# Side-chain edits at a minibinder interface with a CENP-V/GFA domain

The target is a CENP-V/GFA domain-containing protein from Nocardia.

Target sequence: MNGGCLCGNIRFSASGEPDFPHLCSCAHCQRLSGAPVMSWVSFPEEGFVWTGPGGEPTWFETFPQICRGFCAKCGSSVASKGDETGLIGVTITALDDHAGLVPVKQSFAHNAVPWLAPLG

Starting binder: SRAAENRRRNERLAEEAKAALAGASPEERAEAIERLVRALSRKLGIREEEDRDYLRDLLIDLYDSATGGGNPQAIRYALSALILFFKYVDKKN

A model of the two together, with the target as the first chain:
Amino acid sequence: MNGGCLCGNIRFSASGEPDFPHLCSCAHCQRLSGAPVMSWVSFPEEGFVWTGPGGEPTWFETFPQICRGFCAKCGSSVASKGDETGLIGVTITALDDHAGLVPVKQSFAHNAVPWLAPLG
Amino acid sequence: SRAAENRRRNERLAEEAKAALAGASPEERAEAIERLVRALSRKLGIREEEDRDYLRDLLIDLYDSATGGGNPQAIRYALSALILFFKYVDKKN
Repeated sequence: MNGGCLCGNIRFSASGEPDFPHLCSCAHCQRLSGAPVMSWVSFPEEGFVWTGPGGEPTWFETFPQICRGFCAKCGSSVASKGDETGLIGVTITALDDHAGLVPVKQSFAHNAVPWLAPLG
Repeated sequence: SRAAENRRRNERLAEEAKAALAGASPEERAEAIERLVRALSRKLGIREEEDRDYLRDLLIDLYDSATGGGNPQAIRYALSALILFFKYVDKKN
């Protein structure tokens, strides 16, 4: 599967199987995006490569051992990774074709804003 | 192989953690979460209350996902994350 940021500077290719499509309403997802939820799916680090002219996204450590990746040119949140997980998460909507990646759960539903109902 | 043996050990640890949580009262679960918050805060150097609150919310979410009887992908993901936290608490600096 292929995807990337809004401007095309950060692109990726993932040949492994997508795992755990979900929404997240944790405090960090809300503040980083400005949206009430973000959408995520994980891929094995094996077979995941950065293919765009910008190389890897800019990584920011939001919590010990947890980094978020964004495009420094356009600001798109694109990826997340945790130390020693062997996985890399991407935003579902960063994928060029995400029709088959339906969120199965909303993580941190107890942090969701009161004016938008969380996923059931 | 060594990788296969590690994967099987992690799967056993995950099932043991799930079984141990299955009978926990809400109070017992809250106490277990608070113990983990304290242990992880010490290991990670987390001193600010806002960062401890985030850690607590993360652990609540992982426990809910691991015990909620929902989607198998969500359960597997949560158990894997909890195993890494348990290993991290036992890790020497």

All structures and binding outcomes here are computer predictions, not measurements.

## The margins of the interface

Round 1 makes the binder edit Q73->R, and predicted binding is about unchanged. On helix 4, Q73 rests against target F20 and hydrogen-bonds to its backbone. Arginine stays against that ring but trades the hydrogen bond for a salt bridge to target D19, plausibly an even exchange. The starting binder remains the parent sequence, the best so far and the basis for further edits.

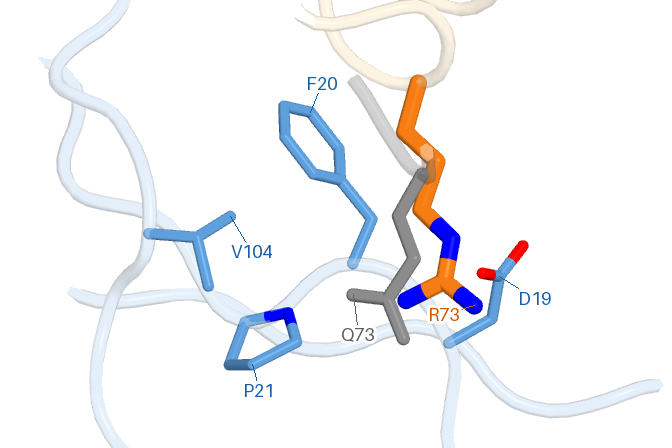
Q73->R beside target D19 and F20, with the old side chain gray, the new one orange and target residues blue. These views use one predicted model apiece and draw its polar contacts as dashes; the description keeps to bonds found in a majority of the models.

Round 2 tries L55->K + I60->T + K91->S, and modeled binding falls below that of the parent sequence. On helix 3, L55 lies against target F63 and I60 against target H110, while K91 on helix 4 only grazes target E84. The variant cannot be placed reliably, so lost hydrophobic packing is only a possible cause.

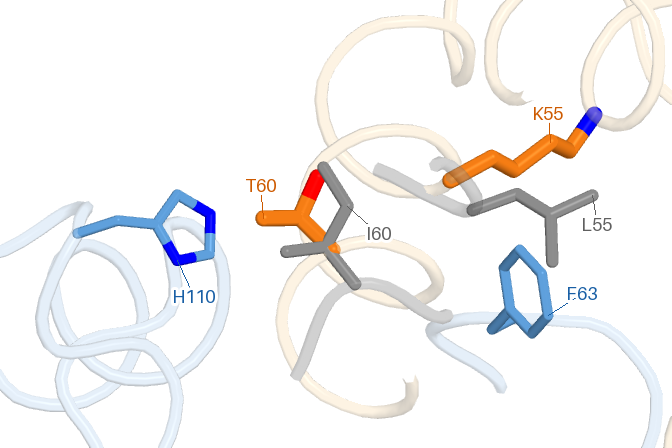
L55->K + I60->T near target F63 and H110.

In round 3, I33->V + Y88->I improves predicted engagement. Position 33 has no stable target contact with either residue. Y88 leans on target Q65, which isoleucine scarcely reaches, and binder D57 loses its hydrogen bonds to target H110 and N111. These contacts do not explain the gain. Both edits enter the parent sequence.

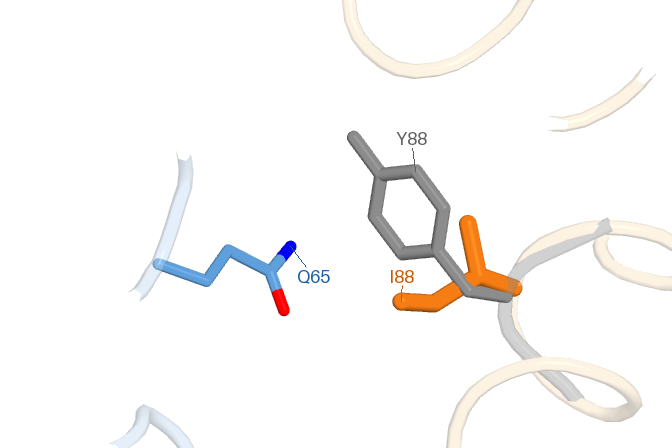
Y88->I next to target Q65.

## Around target F20 and F108

In round 4, A3->M + S65->W + Y77->W greatly loosens modeled binding. In the parent sequence, A3 touches target E46, S65 hydrogen-bonds to target K105, and Y77 sits against target F20. Two tryptophans may be too bulky for this face, although no dependable structure is available to show it.

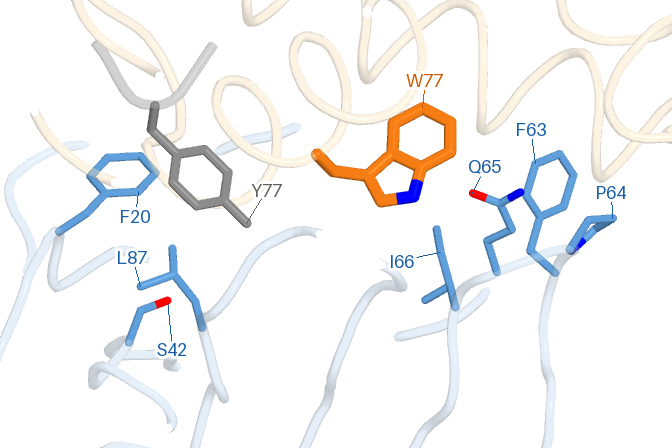
Y77->W, overlaid on the parent pose, among target F20, S42, I66 and L87.

Round 5 combines L58->V + S65->E + N71->I + Q73->W, and predicted binding is sharply reduced. The original residues meet target F108, K105, V104 and F20, respectively. With all these sites altered and the resulting pose uncertain, no single edit can be blamed.

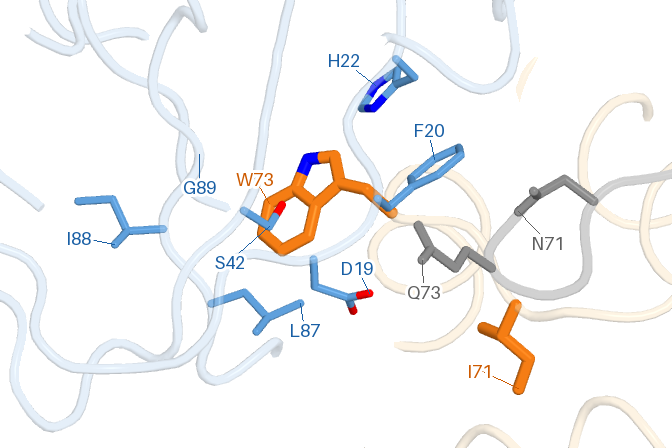
Q73->W + N71->I, overlaid on the parent pose, near target D19, F20 and H22.

With R7->F + D57->S + D61->L + Q73->M in round 6, computed binding moves far downward. D57 and D61 both contact target F108, and D61 and Q73 hydrogen-bond to the backbones of target F108 and F20, respectively. R7 only brushes target P44. Leucine and methionine are poor substitutes for those polar groups, which may be why no clear pose emerges.

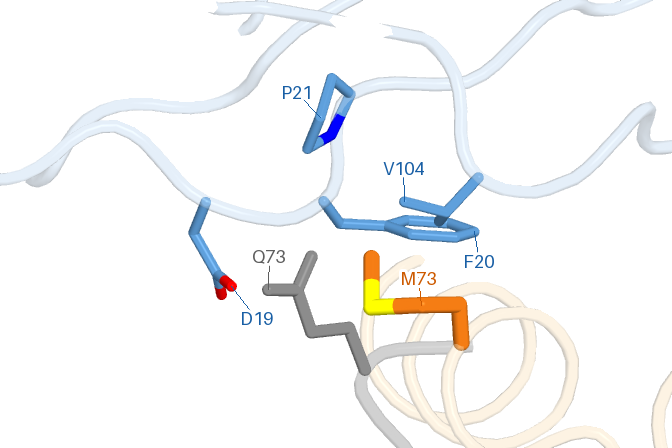
Q73->M, superimposed on the parent pose, beside target D19, F20 and V104.

Round 7 tests Y77->A alone, and predicted engagement is much weaker, with no trustworthy placement of the binder. Alanine removes the ring that lies against target F20. This single edit suggests that the interface depends heavily on packing at position 77.

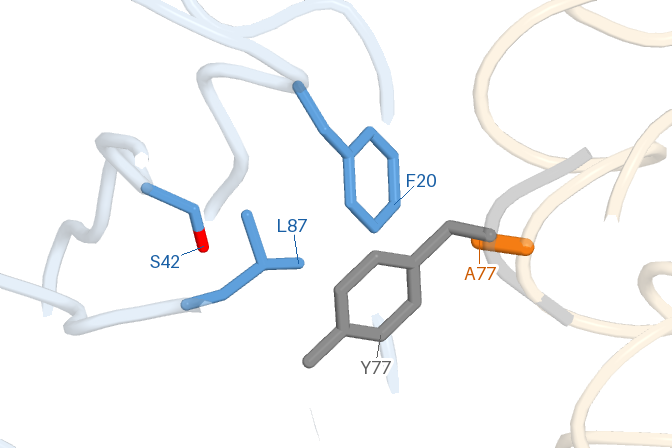
Y77->A facing target F20, S42 and L87.

In round 8, Y54->F + D61->Y + A74->V greatly loosens modeled binding and leaves the pose unresolved. Beforehand, Y54 contacts target C26, H28 and F63, D61 bonds to the backbone of target F108, and A74 fits against target F20 and K105. Crowding at 61 or 74 could be responsible, as could losing the carboxylate or the hydroxyl. The parent sequence is still that of round 3.

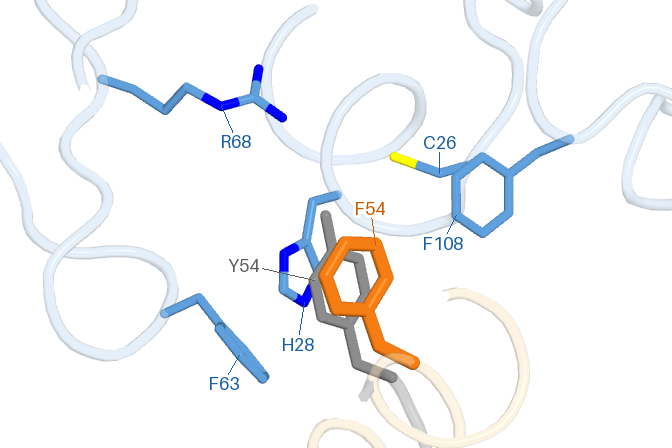
Y54->F near target C26, H28 and F63.

## The target loop from K105 to F108

Round 9 introduces R38->E + D61->E + Y77->H, and predicted binding improves. The longer E61 keeps the backbone hydrogen bond to target F108, adding a salt bridge to target K105 and a hydrogen bond to target S107. H77 preserves a ring against target F20 and hydrogen-bonds to target D19. Position 38 makes no lasting target contact before or after.

The binder also shifts, bringing D57 and I60 onto target H110 and drawing L44 and I46 away from target P64. The added polar bonds plausibly help, but no edit is isolated. All three are carried forward.

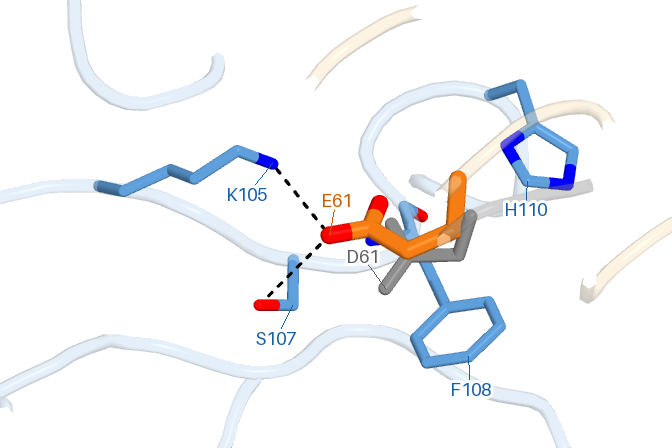
D61->E alongside target K105, S107 and F108.

Round 10 applies E61->D alone, and computed binding moves downward. Aspartate retains the salt bridge to target K105 and the bond to the target F108 backbone, but loses the hydrogen bond to target S107. Binder S65 gains a bond to target K105, while binder I88 leaves target I66. Glutamate's extra reach appears useful in this background, and E61 stays.

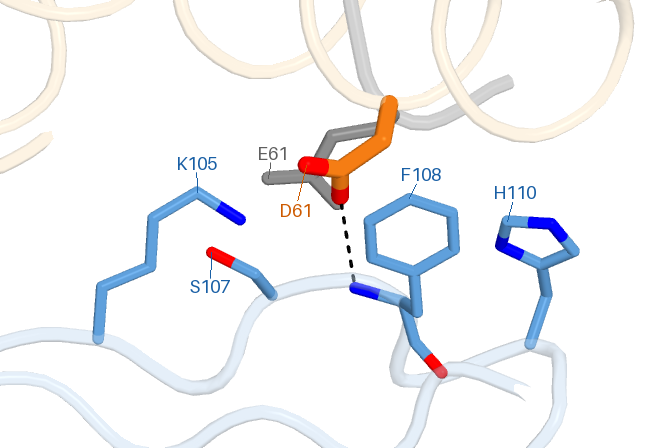
E61->D alongside target K105, S107 and F108.

In round 11, L58->S + I60->S + H77->V strongly reduces predicted engagement. L58, I60 and H77 cover the rings of target F108, H110 and F20, respectively, and H77 also bonds to target D19. Smaller side chains probably leave those rings poorly covered, though the variant's placement is too uncertain to tell.

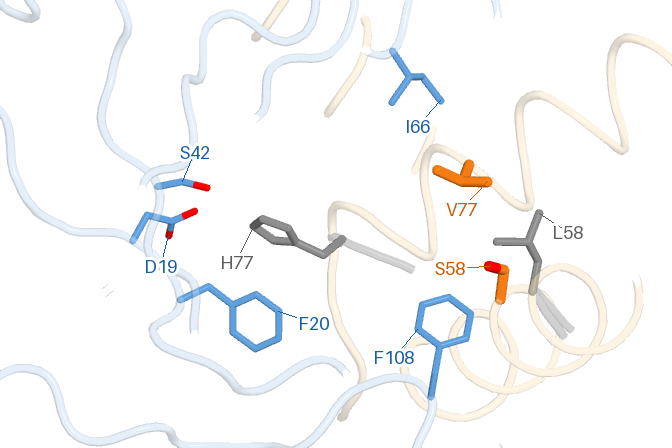
H77->V + L58->S, overlaid on the parent pose, with target D19, F20 and F108.

Round 12 makes L58->M + E61->F + A74->L + K87->E, and modeled binding is far looser, without a settled pose. Phenylalanine cannot supply the polar bonds of E61, and E87 puts a negative charge where lysine pairs with target D83 and E84. Packing of L58 on target F108 and A74 on target F20 may also suffer. These effects cannot be separated.

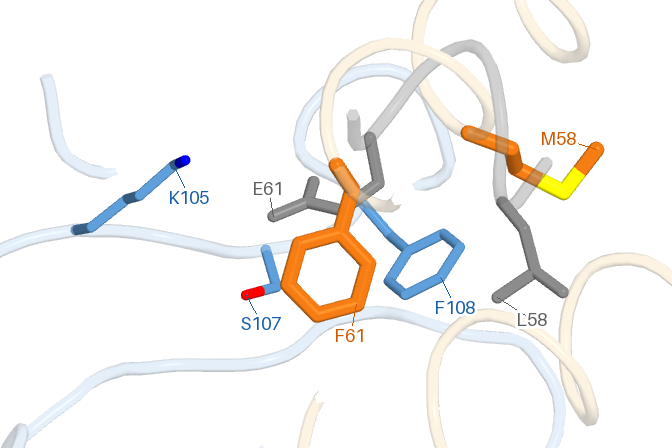
E61->F + L58->M near target K105, S107 and F108.

## The patch at target F63 and P64

After Y54->I + D57->H + I88->D in round 13, predicted binding is greatly reduced. The binder adopts a different pose, in which position 54 loses target F63 and position 88 loses target F63, P64 and I66. H57 rests on target H110, whereas D57 hydrogen-bonds to it and touches target F108. A charged aspartate at 88 likely suits the nonpolar patch poorly, though any of the edits may contribute.

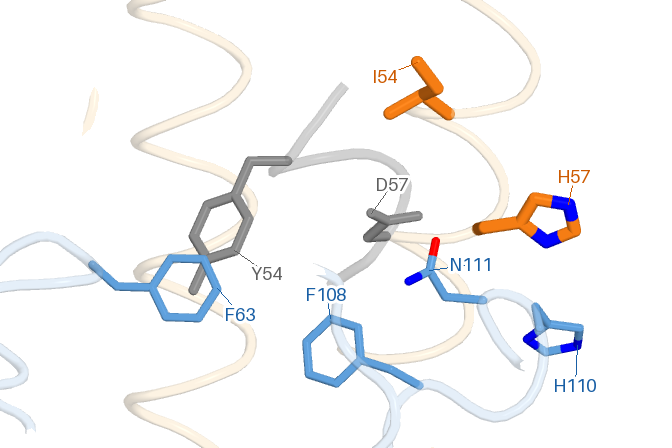
D57->H + Y54->I with target F63, F108 and H110.

Round 14 makes I88->Y on the parent sequence from round 9, and computed binding moves upward. Tyrosine keeps target F63 and P64 but gives up target I66, while binder L84 gains contact with target D83. An aromatic ring may fit the phenylalanine and proline surfaces better. Y88 is retained, and the gain in round 3 may therefore reflect I33->V or the different background.

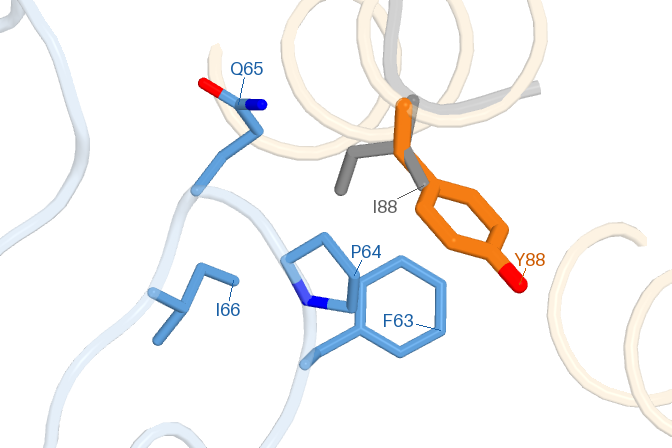
I88->Y against target F63, P64, Q65 and I66.

## Helices 3 and 4 at target K105 and T85

In round 15, E61->D + H77->Y + S80->M leaves predicted engagement far below that of the parent sequence. D61 lacks the hydrogen bond to target S107. Y77 keeps target D19 and F20 while extending to target S42 and L87, and M80 reaches target T85, where serine has no stable contact.

The pose shifts, and binder S65 bonds to target K105. Meanwhile, binder Q73 loses its bond to the target F20 backbone and binder K87 its salt bridge to target D83. These losses may outweigh the new packing, and the edits are set aside.

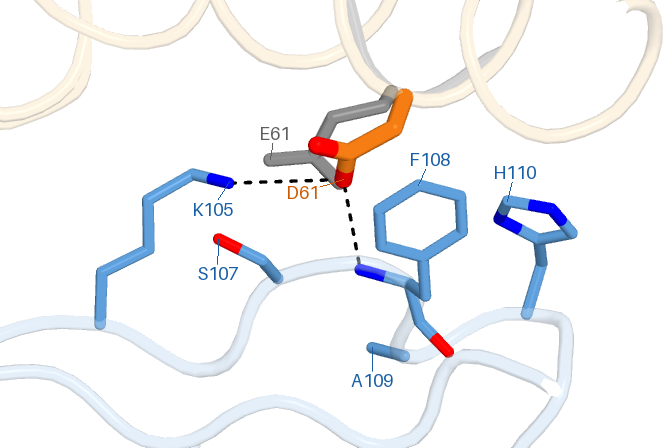
E61->D beside target K105, S107, F108 and H110.

In round 16, E61->D + S65->A + H77->Y + S80->M tightens modeled binding relative to the same parent sequence. D61 holds the target F108 backbone but lacks glutamate's bonds to target K105 and S107. A65, like the parent's serine, only skims target K105. Y77 hydrogen-bonds to target D19 and S42, M80 lies against target T85 and L87, and binder K91 gains a hydrogen bond to target Q65.

Only S65->A separates this variant from round 15, so it accounts for the large difference between them. Removing the hydroxyl that bonds to target K105 in that round may let helix 4 seat better, and alanine may also stabilize helix 3. All four edits are kept.

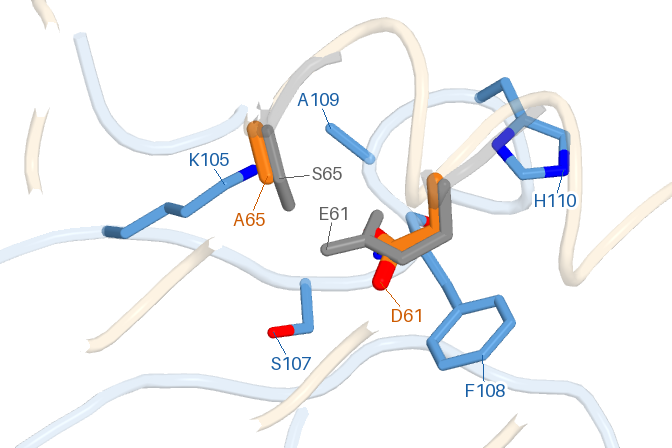
E61->D + S65->A beside target K105, S107 and F108.

## What the target wants from a binder

The round 16 design is the best overall, with predicted binding far better than that of the starting binder. Its net edits are I33->V + R38->E + S65->A + S80->M.

Final binder: SRAAENRRRNERLAEEAKAALAGASPEERAEAVERLVEALSRKLGIREEEDRDYLRDLLIDLYDAATGGGNPQAIRYALMALILFFKYVDKKN

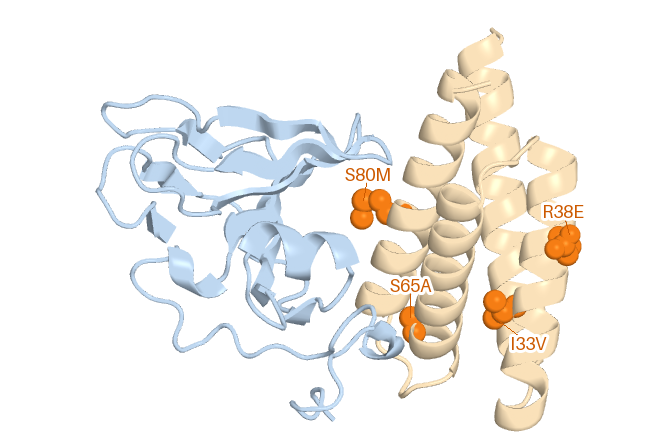
The final complex, with the target pale blue, the binder pale orange and side chains that differ from the start as orange spheres.

On binder helix 4, the predictions favor a tyrosine or histidine ring at 77 against target F20, and tyrosine at 88 against target F63 and P64. The best model also has a small A74, nonpolar M80 and L84 near target T85, and a positive K87 beside target D83 and E84, although none of these is tested alone.

On binder helix 3, they favor a carboxylate at 61 for the target F108 backbone. Glutamate does better in the direct comparison with S65 present, while aspartate works alongside A65, Y77 and M80, a combination that depends on alanine rather than serine at 65. Binder Y54 covers target F63, and binder D57, L58 and I60 meet target F108 and H110.

The predictions argue most clearly against alanine at 77. With less certainty, because the edits come in groups, they also disfavor bulky residues at 61, 65 and 74, tryptophan at 77, small polar residues at 58 and 60, and negative charge at 87 or 88.